# Design review: a minibinder against a PAS domain-containing protein

The target was a PAS domain-containing protein from Phyllobacteriaceae.

Target sequence: MRHKHSLELYQYWTSKCAGRPAPSRSDIEPGDIRTLLPSVFICELSDTNQLSFRLAGTGLCNLYGRELKGCQFGELWLDSGIRNANRTGTAVASGATPAVLSLDALSQSGRVLHAEMLMLPVFGPTGEHDRLIGLISVFDPPYWIGHDPIAGLSTTGIRFLDQSREPVFLGNRPEIDLSRKSRDFPHTPVTGTTRKIGHLTVLDGGRLD

Starting binder: MTERELVRRKVGIILYSIYAAYPGKISEEKLNKLLDEIIAKYFEKIKNFNLDELEDFVEKIFLKYIQ

Predicted complex (target, then binder):
């Protein structure tokens, strides 16, 4: 995580977890993150595992030159990136695992900007594993933002964040007994597949390429 | 960036997104070994795949690998 805004949202989100894998959406106070709100979005999984925007900040909408509320999450990507993006966003929302994407954004006229996307799990009102809060941070914002809409994103890197200070295979996760997967647990499938990646930007405060 | 490095990046992004969708199935260390094996064994076959073909191919290999 290399952008100060991404670090700021991550630190805020962490403060709201209160020992849980993620906060509830109601724990997030828009007033606490007011300066970030233009770049913030909230996505929610439907009953058919479709991830869509419930809220998209005005800055994010300005990048695309259109309102994004109600759009599918993967629509932000170029066609070939949609499948991967939806799979990753679904894993964040349903698996309660924070992620950071490195992005190239291609404008309709063929210009490129560099960005990162932070995606943080957020639980629904009764503990549903079905939503995320995210942030797009643009590096060195070019003058043409708002005048040359983004045609789509291309993912150039992916990192999963671990709130633990230690590498945790199998155990970056809650449950070891998975035979009860059909139950309505607020935490599900778990762990064993991630290394400690978290806090990169917390320690460094950011890094430029 | 070489053609091999570009294909490796595409495969790596696909593998990591699948890995996130199948939590607890393999370690990240094994995932990186699988990435290296896919490139070593299949680069010439897959270098001209479009991304949908690459997605299908990589997912098929991943699912067999974690059995």

All structures and binding outcomes described here were predicted by computation, not measured.

## Helix 1 along the target's strand and helix

The first variant, Y16→G in binder helix 1, was predicted to bind far better than the starting design. Y16 had rested against I158 on a target strand. With glycine there, the binder took a different pose, in which position 16 only grazed target I158 and F160. The ring may have been holding helix 1 away from a better fit, though the change of pose made the cause hard to pin down. This variant became the reference, the best design so far and the basis for further mutations.

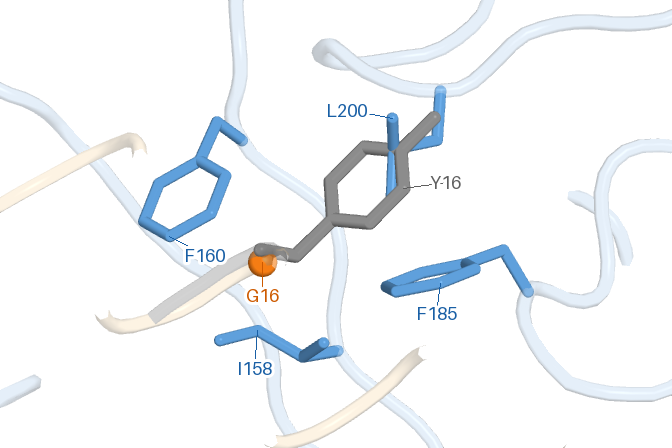
Y16→G near target I158 and F160, with the old binder laid onto the new pose, the old side chain in gray, the new in orange and target residues in blue. In every panel, a dashed line is a polar contact in that particular model; the discussion ignores those that don't recur across predictions.

R9→I + S17→D, both in helix 1, came out far behind the reference in the prediction. Binder R9 had only brushed target T156, whereas S17 had hydrogen-bonded to target N84 and R87 and lain against T88. The variant could not be placed reliably on the target. Replacing a small hydroxyl group with a carboxylate could have disrupted those bonds, but this pair alone could not show which mutation was responsible.

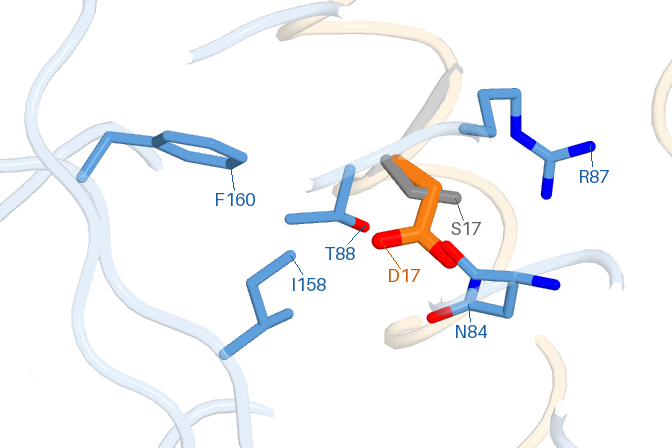
S17→D near target N84, R87 and T88, with the variant laid onto the earlier design's pose.

I14→M was expected to reduce affinity sharply. Binder I14 had made glancing contact with target N84 and R87, and methionine kept only the first. As the pose shifted, binder E59 gained a salt bridge to target R87, but that arginine lost its hydrogen bond with binder S17 and its packing with A21. The branched isoleucine may therefore have mattered mainly for how it seated helix 1, and it was retained.

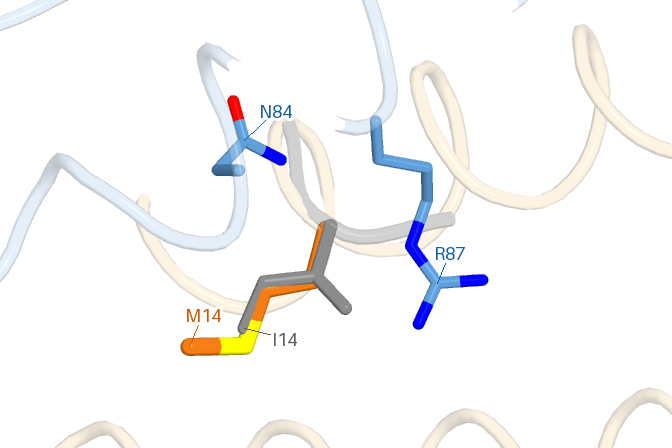
I14→M beside target N84 and R87.

## Charged positions and the middle of helix 1

For R8→E + E55→K, the predicted effect was strongly negative. Binder R8, in helix 1, had made no lasting contact with the target. E55, in helix 3, had leaned on target R83 and formed salt bridges with both R83 and R87. No dependable pose emerged for the variant, which was dropped. A lysine facing two arginines suggested charge repulsion, although the pair did not separate the two charge reversals.

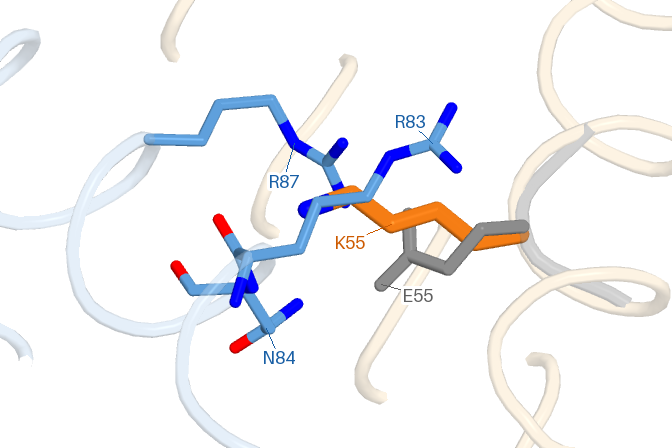
E55→K near target R83, N84 and R87, with the variant superimposed on the earlier design's pose.

I13→Y was predicted to diminish binding greatly. Binder I13 had linked two parts of the site, lying against target strand residues T155, T156 and G157 while its backbone hydrogen-bonded to N84 on the target helix. With tyrosine, the binding mode became uncertain. The large ring probably did not fit the space that isoleucine had occupied.

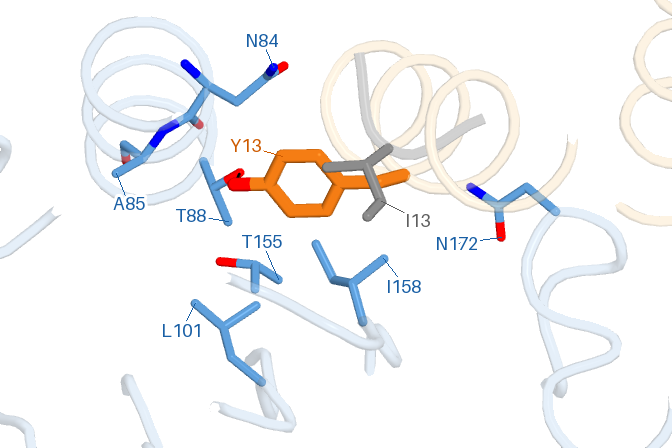
I13→Y among target N84, T88, T155 and I158.

R8→E alone left predicted binding about the same, and the reference stood. The pose shifted, but neither arginine nor glutamate held a steady contact with the target. This tolerance pointed to E55→K as the likely cause of the earlier pair's loss.

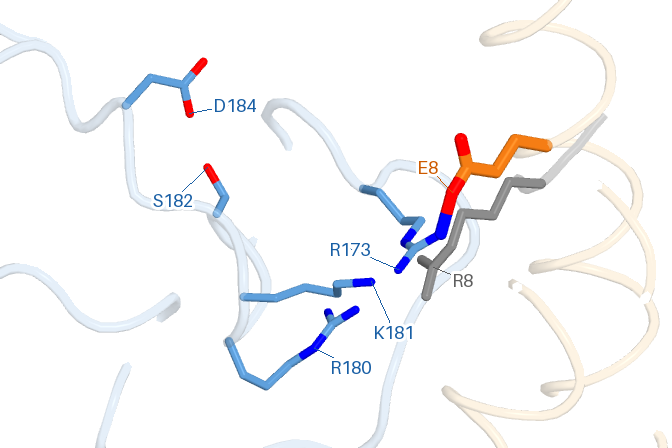
R8→E with target R173, R180, K181 and D184.

The I13→Q variant was predicted to bind far worse than the reference. It had no well-defined pose, so nothing could be seen to replace isoleucine's packing on target T155 through G157. Glutamine is slimmer than tyrosine, but polar and flexible. Together, the two mutations suggested that the position depended on both a compact shape and a nonpolar surface.

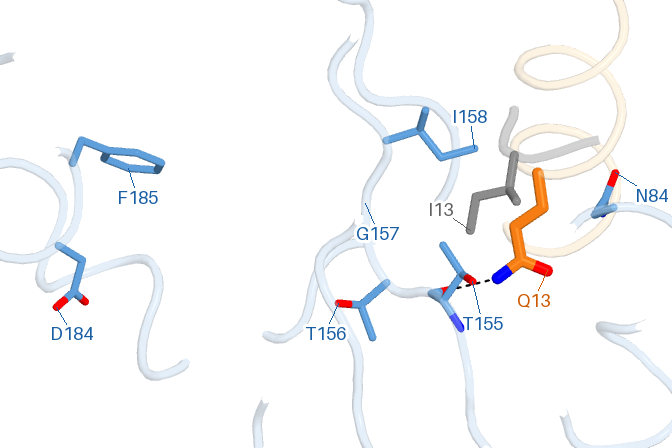
I13→Q alongside target N84 and T155 through I158.

## Packing around target R87 and the strand

I18→L came out ahead in the prediction and was carried into the new reference. Both side chains at this helix 1 position lay against target R87, and the pose shifted, so the contacts did not explain the gain. Leucine generally suits a helix better than isoleucine does, and its different branching may also have fitted the arginine's hydrocarbon stem more closely.

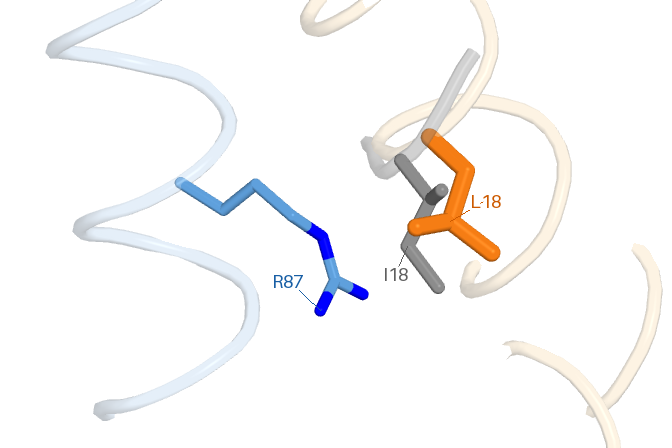
I18→L next to target R87.

A21→L, further along helix 1, was expected to reduce affinity. Alanine had touched target R87. In a shifted pose, leucine kept that contact and also reached T90 and A91 on the same target helix. The wider contact brought no predicted benefit and offered no clear reason for the loss, and alanine stayed.

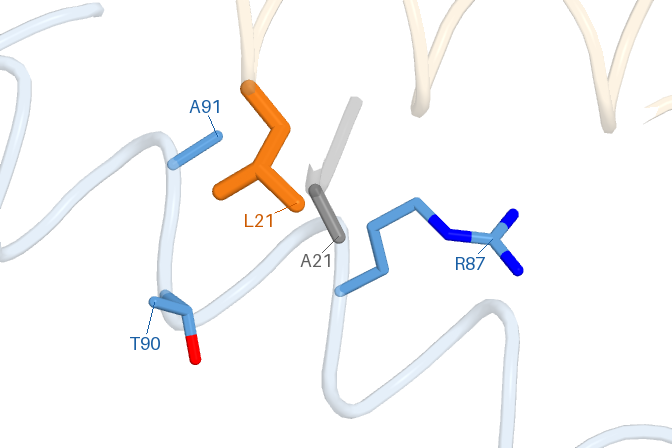
A21→L facing target R87, T90 and A91.

L18→E had a large negative effect on predicted binding. Binder L18 had packed against target R87, and the glutamate variant found no reliable placement. An acid beside an arginine might seem a natural salt bridge, but this position appeared to need nonpolar contact, which both leucine and isoleucine could supply.

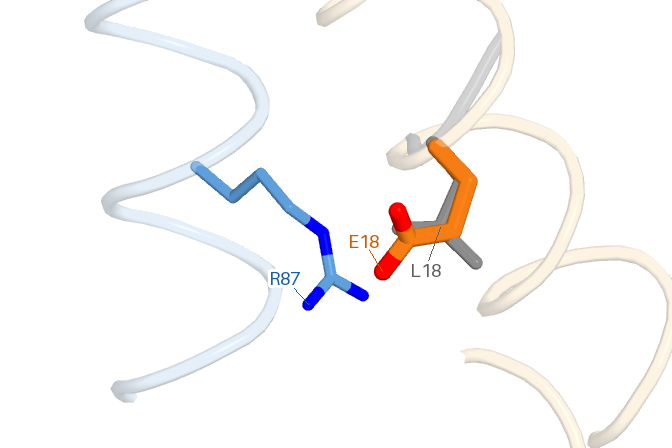
L18→E beside target R87, with the variant laid onto the earlier design's pose.

With I13→T, the design fell far behind the reference in the prediction. The backbone hydrogen bond to target N84 survived, as did contact with T155, but the binder adopted another pose, where threonine met I158 instead of T156 and G157. Threonine branches as isoleucine does, yet is shorter and carries a hydroxyl. Branching alone was apparently not enough, consistent with a need for isoleucine's hydrophobic surface.

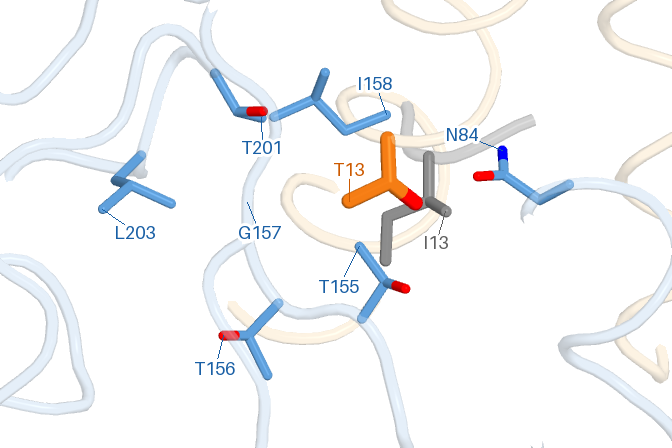
I13→T near target N84, T155, T156, G157 and I158.

A21→Y came out roughly level with the reference in the prediction and was not adopted. Like leucine, tyrosine reached target T90 and A91 as well as R87. The pose shifted, and binder S17 picked up contact with target T88. Since this larger residue was tolerated, size alone could not account for the loss with leucine.

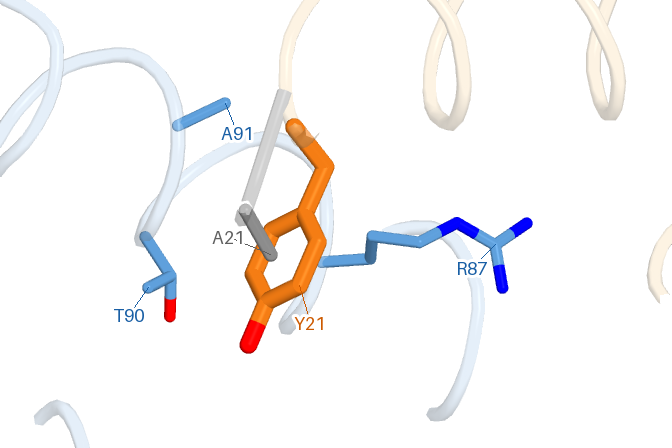
A21→Y with target R87, T90 and A91.

## Helix 3 and the polar residues of helix 1

L51→A + E55→D, both in helix 3, was predicted to boost binding. Binder A51 still touched target S80, while D55 kept the packing on R83 and the salt bridges to R83 and R87. The pose shifted, and binder D52 gained its own salt bridge to target R83. The shorter side chains may have let this acidic face settle more favorably against the arginines, though neither mutation was tested alone. Both entered the reference.

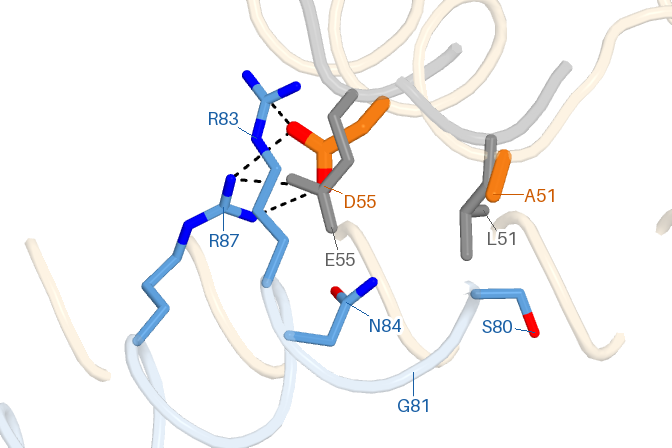
L51→A + E55→D near target S80, R83 and R87.

R9→Y was expected to reduce affinity substantially. Binder R9 had rested on target T156. Tyrosine kept that contact, hydrogen-bonded to the T156 backbone and reached target G171, but it did so in a different binding pose. These local gains did not explain the outcome, which may have reflected a poorer arrangement of the interface as a whole.

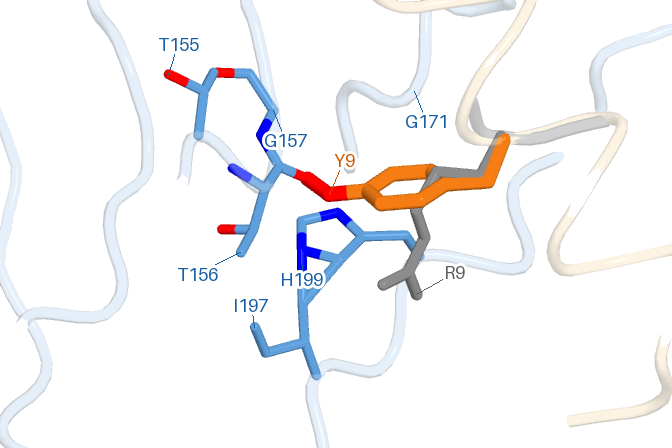
R9→Y near target T156 and G171, with the old binder laid onto the new pose.

S17→D on its own was predicted to bind far worse than the reference. Serine had hydrogen-bonded to target N84 and R87 and also packed against R87, whereas the aspartate variant had no trustworthy pose. Aspartate is larger, costly to bury and unable to donate a side-chain hydrogen bond when charged, any of which might have outweighed its attraction to the arginine. This mutation could thus have sufficed for the loss with R9→I + S17→D, although the reference had since changed and the effect of R9→I remained unknown.

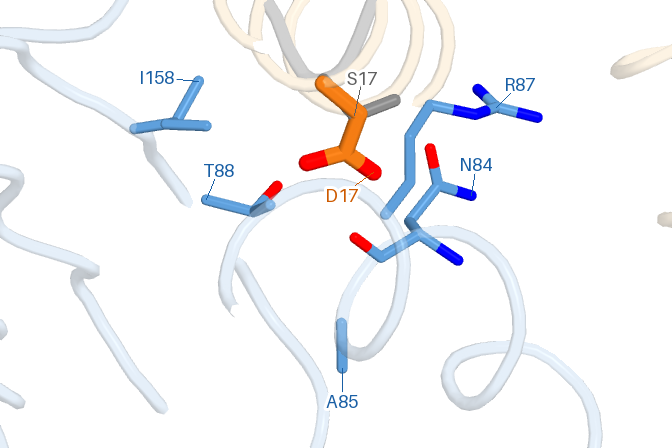
S17→D among target N84, R87 and T88, with the variant superimposed on the earlier design's pose.

## The whole interface

The best design carried Y16→G + I18→L + L51→A + E55→D and was predicted to bind far better than the start, with a confidently modelled interface.

Final binder: MTERELVRRKVGIILGSLYAAYPGKISEEKLNKLLDEIIAKYFEKIKNFNADELDDFVEKIFLKYIQ

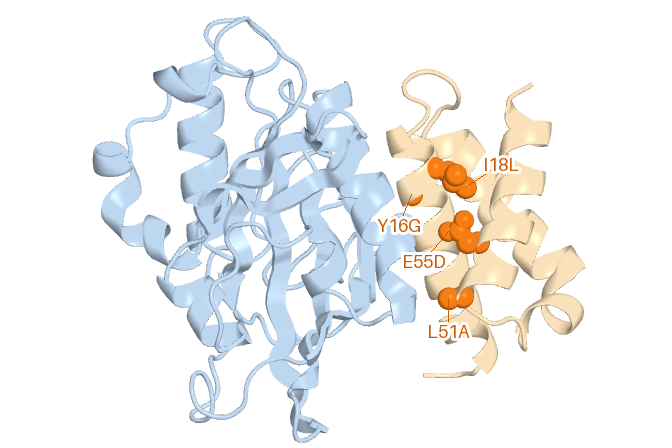
The whole final complex, with the target in pale blue, the binder in pale orange and side chains that differ from the start as orange spheres.

In this model, binder helix 1 spanned the target's strand and helix, while helix 3 faced target S80, R83 and R87. Binder Y19 and A20 also lay against target F160, binder L31 met target L178, and binder R8 hydrogen-bonded to the backbone of target R180.

On helix 1, the predictions favored isoleucine at 13 against target T155 and T156, glycine over tyrosine at 16, and a small hydrogen-bonding serine at 17 for target N84 and R87. They also favored nonpolar leucine at 18 against R87, isoleucine over methionine at 14, and arginine over tyrosine at 9. Alanine was sufficient at 21. On helix 3, they favored A51 together with D55, within an acidic patch of D52, D55, D56 and E59 around target R83, with D55 also reaching R87.

The predictions argued against polar or aromatic replacements at 13, acids at 17 or 18 despite the nearby arginine, and probably a positive charge at 55. Overall, they favored meeting the target's arginines with negative charge from helix 3, and with hydrogen bonds and nonpolar packing from helix 1.